The target is a RelE/ParE family toxin from a type II toxin-antitoxin system of Cytophagales. Its site is a mostly helical surface, rich in tyrosines and bordered by charged side chains, and is approached here by a 94-residue minibinder.

Target sequence: MEKEETREYQVEFTPLSRYYFYEVLEYLYGLYPIGRAEQLADELEGMAQGLNYLPHRGKKEKWLSGREREYRFLLFNRTKRADIKIIYYIQENEGKVYVTDFFPTEMDIDKITGRSS

Starting binder: QEEDFKDMSYEEIVDEMAEALIDLLDKIEKGPGNPEDIKKLLKDLMEKVFRIVKKAVKVFGDDEDFNDDIDDVYALLLEVQREVYQDEEEKEQQ

The predicted pose of the binder on its target:
């Protein structure tokens, strides 16, 4: 198998994505004891930080298509309820990945369009 | 309406959010009342922080000092969240 490019990217969280992360943590506190909720939140953040490697592996987010930026997502599926989309875009000329949302998949999809910019 | 952010200091915006979070933290430390009332206050405060940050980012999003100050606000938010839910967990185990 050939790797054409193994570039390391800097992962940055937009201010709104960080707010959405704390909303997810609030949701997890409602489902789990505090220690387990924080462990899952650490795993979620770790998956997002893992976008420093091969960030093109995420699926294109069709509900955010047609924008100037190409939004992609990874799916965090370790909770007993909703999966969580880690939504991001790649800024190739800066070598950066911008995480823009932590979107619970059970939320009304109409909400997805106003959360990333 | 958007002109209001043109005249506002980001420091005033950050200070408002931080003061509200500290006030809630102090209330929890001084012997919080009904846990459900405290959780409601937390959720209302989180929504207020969100609305303020969403507007402020449109004006100050490229300002490095603003983004550093927002980091401090989110650190306070996490501390408040932990205090709210740690206190509830301890009371449920009594």
């Amino acid at each position: 198998m050939e790797k054409e490019e193994t570039r390391e990217y800097q992962v940055e969280f937009t201010p709104l994505s960080r707010y959405y992360f704390y909303e997810v943590l609030e949701y997890l506190y409602g489902l789990y004891p505090i220690g387990r909720a924080e462990q899952l939140a650490d795993e979620l953040e770790g998956m997002a930080q893992g976008l420093n490697y091969l960030p093109h592996r995420g699926k294109k987010e069709k509900w955010l298509s047609g924008r100037e930026r190409e939004y992609r997502f990874l799916l965090f599926n370790r909770t007993k309820r909703a999966d969580i989309k880690i939504i991001y875009y790649i800024q190739e000329n800066e070598g950066k990945v911008y995480v823009t949302d932590f979107f619970p998949t059970e939320m009304d999809i109409d909400k997805i369009t106003g959360r990333s910019s | 309406q958007e002109e209001d952010f043109k005249d506002m200091s980001y420091e005033e915006i950050v200070d408002e959010m931080a003061e509200a979070l500290i006030d809630l933290l102090d209330k929890i430390e001084k012997g919080p009342g009904n846990p459900e009332d405290i959780k409601k206050l937390l959720k209302d405060l989180m929504e207020k922080v969100f609305r303020i940050v969403k507007k402020a980012v449109k004006v100050f999003g490229d300002d490095e000092d603003f983004n550093d100050d927002i980091d401090d606000v989110y650190a306070l938010l996490l501390e408040v969240q932990r205090e709210v839910y740690q206190d509830e967990e301890e009371k449920e185990q009594q």

The site centres on target P15, L16, Y19, Y20 and Y22, with R18, E23, E26, Y29, I34 and E38 around them, and faces binder helices 3 and 4. All structures and binding outcomes here are computed predictions, not measurements. Each mutant is built from and compared with the working design, the best binder so far.

The first mutant is V49->I, at a helix 3 residue with no steady target contact. It is predicted to be beneficial and becomes the working design. The isoleucine makes no steady contact either, so the interface does not explain the gain; better packing within the binder is one possibility.

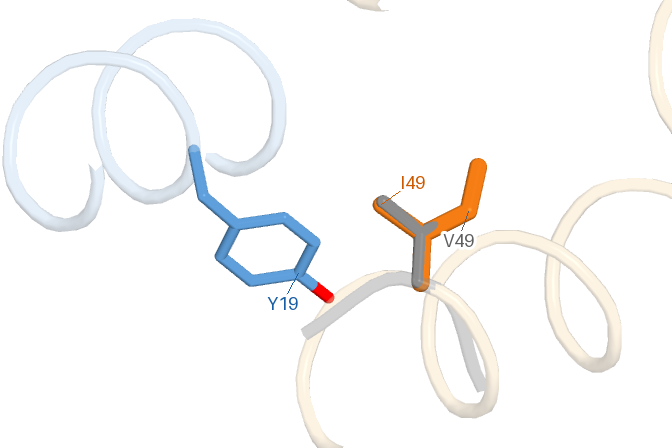
Binder V49->I near target Y19, with the old side chain gray, the new one orange and target residues blue. Dashes in these pictures mark polar contacts in a single prediction; the text counts only contacts that most of the models share.

F50->E + D65->V replaces a helix 3 ring lying against target L16, Y19 and Y20, along with a helix 4 aspartate away from the interface. The pair is predicted to be strongly deleterious. No reliable binding pose emerges. A charge probably suits this hydrophobic patch poorly, though the valine may contribute.

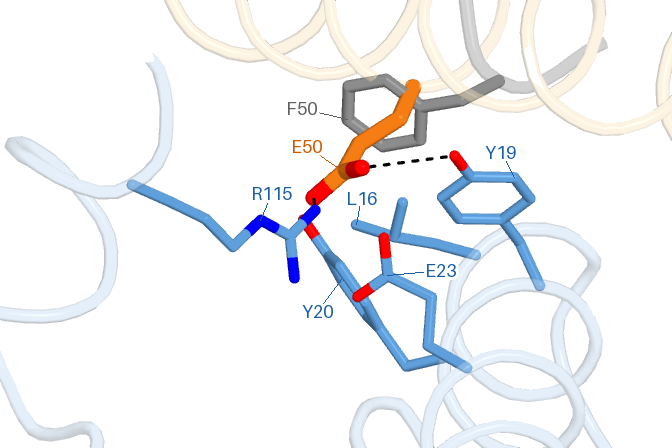
Binder F50->E with target L16, Y19, Y20, E23 and R115.

In helix 4, Y74->L replaces a tyrosine that hydrogen-bonds to the backbone of target P15 and rests on R18, Y19 and Y22. The prediction is strongly deleterious, with no dependable pose. Leucine is smaller and cannot make that bond, which may matter in this background.

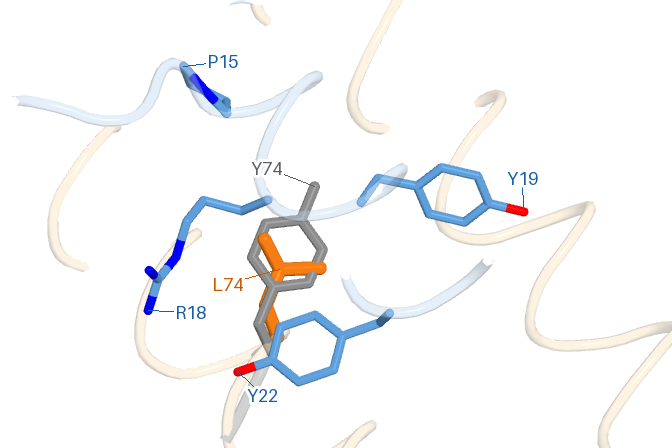
Binder Y74->L, overlaid on the earlier pose, with target P15, R18, Y19 and Y22.

F50->E + V53->I changes the ring on target L16, Y19 and Y20 together with a nearby valine touching P15. This mutant is predicted to be severely deleterious. E50 keeps only Y19, I53 touches P15 and L16, and the binder shifts, losing the hydrogen bonds from its M46 to target Y19 and its Y74 to target P15. The glutamate, common to two large losses, is the likelier cause.

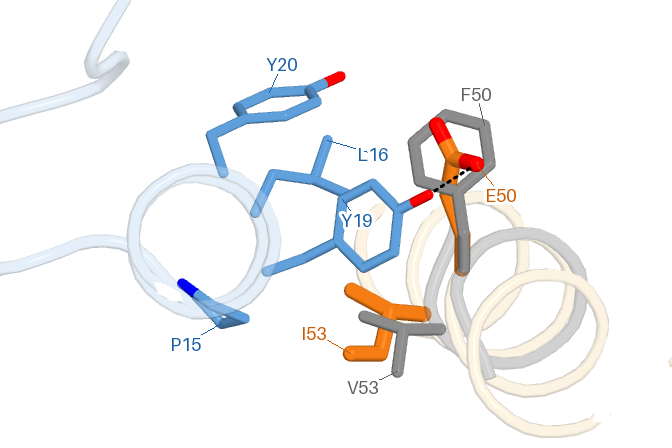
Binder F50->E + V53->I with target P15, L16, Y19 and Y20.

D62->V + Y74->L pairs a loop position lacking steady contact with the tyrosine on target P15, R18, Y19 and Y22. The combination is predicted to be neutral and is not kept. In a shifted pose, L74 touches P15 and R18, while V62 stays clear. New contacts from binder L42 to target Y22 and binder N67 to target P15 may offset those lost.

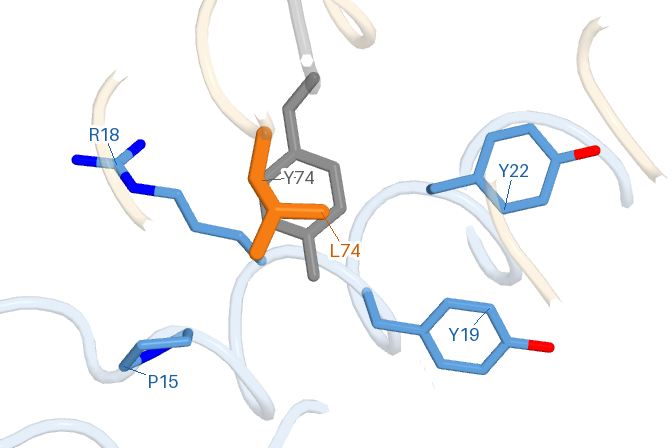
Binder Y74->L with target P15, R18, Y19 and Y22.

A56->L enlarges a helix 3 residue that does not contact the target. It is predicted to be deleterious. The leucine finds no partner, and binder E89 leaves target I34. The cause is unclear, though added bulk might disturb the binder's own packing.

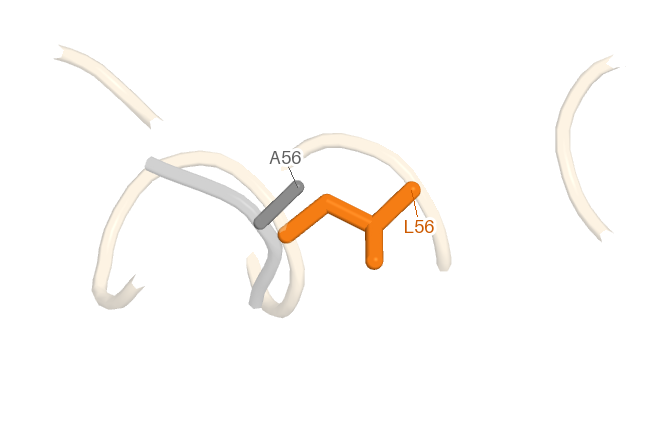
Binder A56->L, with no target residue close enough to be drawn.

M8->A + Y74->L + L78->H alters a loop residue away from the target, the tyrosine on target P15, R18, Y19 and Y22, and a helix 4 leucine on Y22. Together they are predicted to be beneficial, and all three enter the working design. L74 retains R18, Y19 and Y22, and H78 lies against Y22 and L25 while hydrogen-bonding to E38. A8 makes no contact, but binder I49 now reaches target Y19. Histidine plausibly suits a spot that is part hydrophobic and part acidic, although no mutant isolates it.

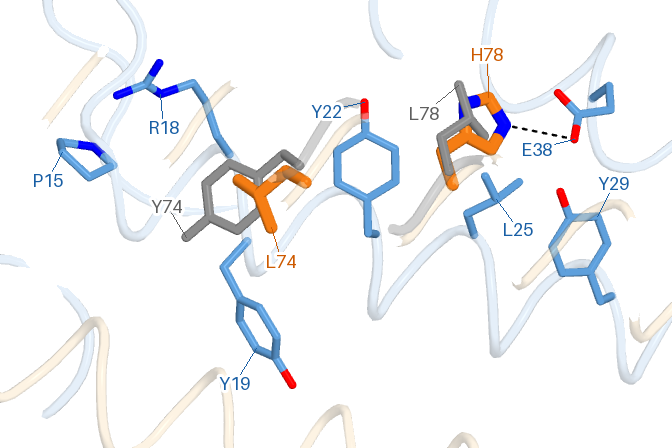
Binder Y74->L + L78->H with target P15, R18, Y19, Y22, L25, Y29 and E38.

L74->Q + Y85->Q replaces the leucine on target R18, Y19 and Y22, and a helix 4 tyrosine that lies on E26 and Y29 and hydrogen-bonds to E26. A strongly deleterious effect is predicted. The binder adopts another pose, where Q74 only grazes Y22 and Q85 has no steady partner. Two flexible amides probably cannot supply the lost packing surface.

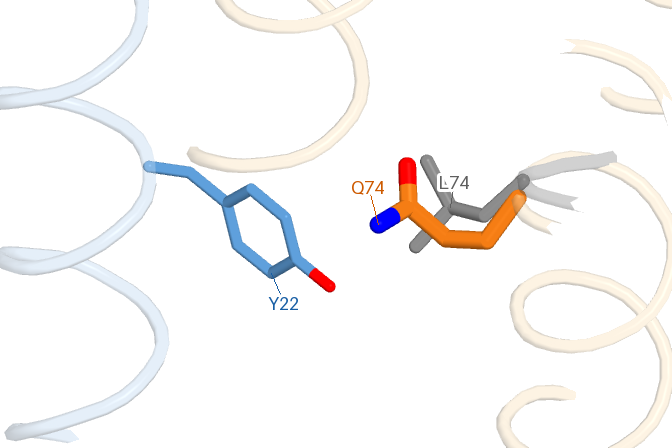
Binder L74->Q beside target Y22, with the old binder overlaid on the new pose.

F50->M + V57->A + L74->I changes three hydrophobic contacts: with target L16, Y19 and Y20, with P15, and with R18, Y19 and Y22, respectively. The set is predicted to be markedly deleterious. M50 keeps all three partners, but A57 loses P15, and both I74 and binder I49 lose Y19. Shape therefore seems to matter as well as hydrophobicity, though the blame cannot be divided.

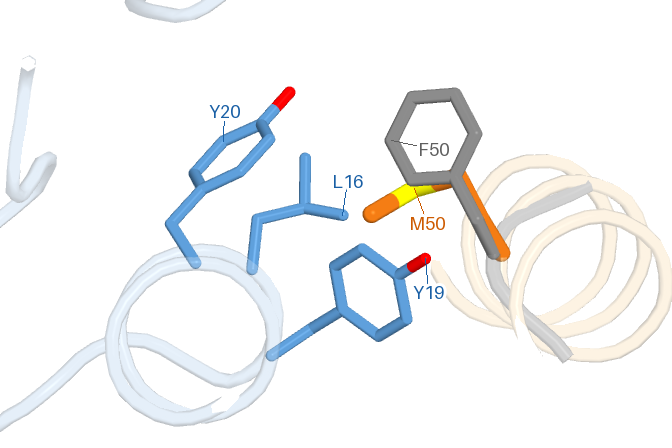
Binder F50->M with target L16, Y19 and Y20.

D71->L + Y85->N replaces a helix 4 aspartate salt-bridged to target R18 and the tyrosine on E26 and Y29. This pair is predicted to be deleterious. L71 merely packs against R18, while N85 preserves the E26 hydrogen bond and the Y29 contact. A new salt bridge from binder K39 to target E26 apparently fails to repay the lost charge pair and reduced packing on target P15, Y19 and L25.

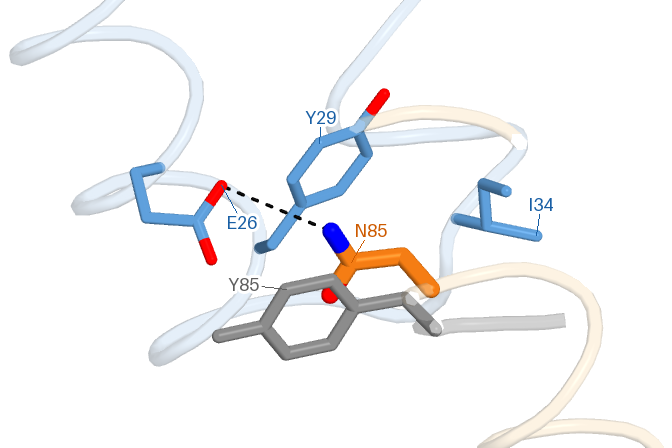
Binder Y85->N with target E26, Y29 and I34.

D62->V is next made alone, at the loop aspartate with no steady contact. It is predicted to be strongly deleterious. V62 now touches target P15, which does not explain the loss. Since the same replacement belonged to a neutral pair earlier, its effect may depend on the background.

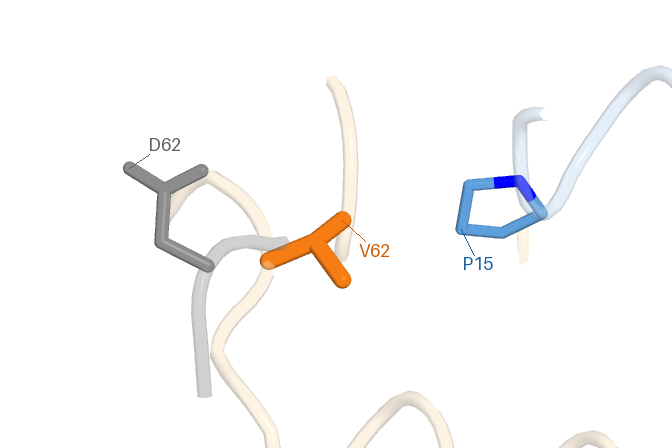
Binder D62->V beside target P15.

L42->G + L74->F changes a helix 3 leucine that just brushes target E26 and the leucine on R18, Y19 and Y22. The predicted effect is deleterious. The binder sits differently, with G42 out of contact and F74 on Y22 and L25. Glycine may weaken the helix, or the ring may fit this background poorly.

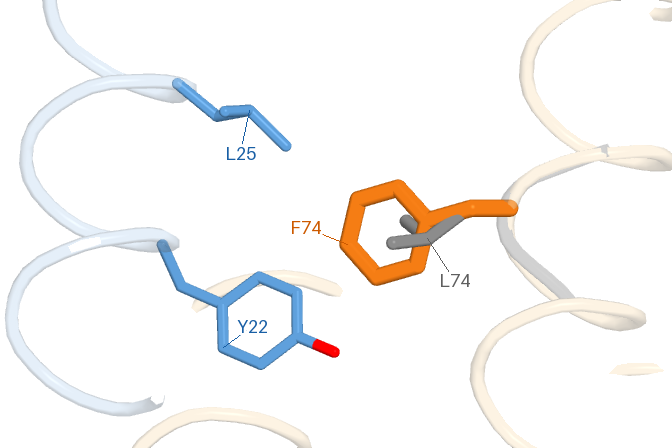
Binder L74->F with target Y22 and L25, the old binder overlaid on the new pose.

F50->Y + R82->Y replaces the ring on target L16, Y19 and Y20 and a helix 4 arginine lying on I34 and E38. The mutant is predicted to be beneficial and becomes the working design. Both tyrosines keep their predecessors' partners, and Y50 adds a hydrogen bond to Y20. Gaining a polar link while preserving aromatic packing is a likely advantage, but Y82 may share the credit.

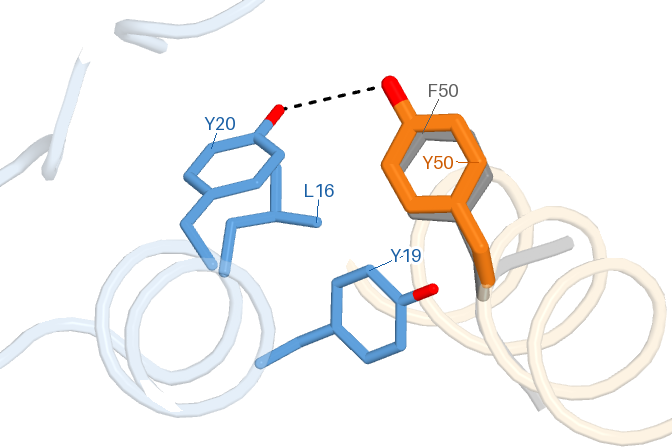
Binder F50->Y with target L16, Y19 and Y20.

L74->D + Y82->L changes the residue on target R18, Y19 and Y22 and the ring on I34 and E38. These replacements are predicted to be severely deleterious, leaving no credible pose. Despite the nearby R18, an aspartate against two tyrosine rings is probably costly, and the smaller residue at 82 may add to the loss.

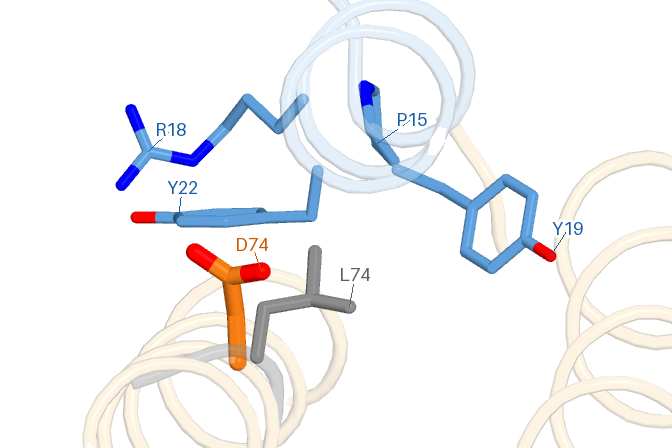
Binder L74->D, overlaid on the earlier pose, with target P15, R18, Y19 and Y22.

K54->R + D71->G + L74->K involves a helix 3 lysine grazing target L16 and G114, the salt bridge to R18, and the leucine on R18, Y19 and Y22. The outcome is predicted to be strongly deleterious, and the binder finds no reliable placement. Removing the acidic partner of R18 while putting a positive charge beside it is a plausible cause.

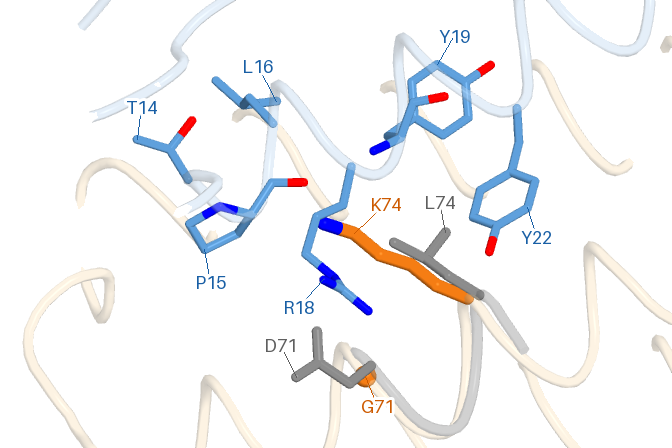
Binder L74->K + D71->G, overlaid on the earlier pose, with target P15, R18, Y19 and Y22.

E11->K + H78->F + V84->I combines two residues without target contact, in helices 2 and 4, with the histidine that touches target Y22 and L25 and bonds to E38. It is predicted to be strongly deleterious. F78 keeps the packing but cannot hydrogen-bond to E38, and K11 and I84 stay off the target. This supports a role for the histidine's polar ring, without excluding effects from the other two.

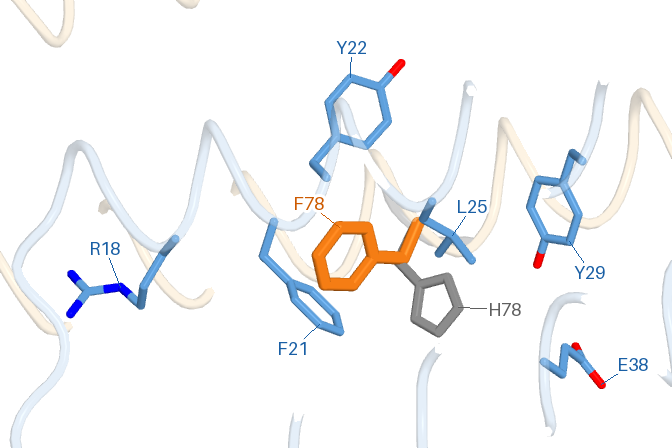
Binder H78->F with target R18, Y22, L25, Y29 and E38.

The best design carries M8->A + V49->I + F50->Y + Y74->L + L78->H + R82->Y. It is predicted to bind far better than the start, with a confidently modelled interface.

Final binder: QEEDFKDASYEEIVDEMAEALIDLLDKIEKGPGNPEDIKKLLKDLMEKIYRIVKKAVKVFGDDEDFNDDIDDVLALLHEVQYEVYQDEEEKEQQ

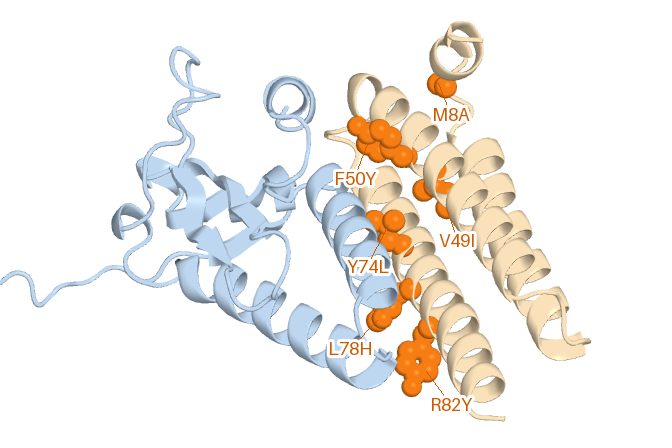
The final complex, with the target pale blue, the binder pale orange and side chains that differ from the start as orange spheres.

Against this target, the predictions favor hydrophobic packing on the tyrosines, with polar partners at the edges. On binder helix 3, they favor an aromatic ring at 50, with tyrosine able to bond to target Y20, supported by M46, I49, V53 and V57 along target P15 to E26. On helix 4, they favor aspartate at 71 for target R18, leucine at 74 alongside a histidine at 78 that reaches target E38, and tyrosines at 82 and 85 for target I34, E26 and Y29. Binder Q81, never varied, adds hydrogen bonds to target E26 and the Y22 backbone.

The predictions disfavor mutants with glutamate at 50, charge or glutamine at 74, small amides at 85, or no polar link from 71 or 78, though these replacements all come with others. Leucine at 74 depends on its background, and positions such as 56 and 62 can be costly to change even when they start with no target contact.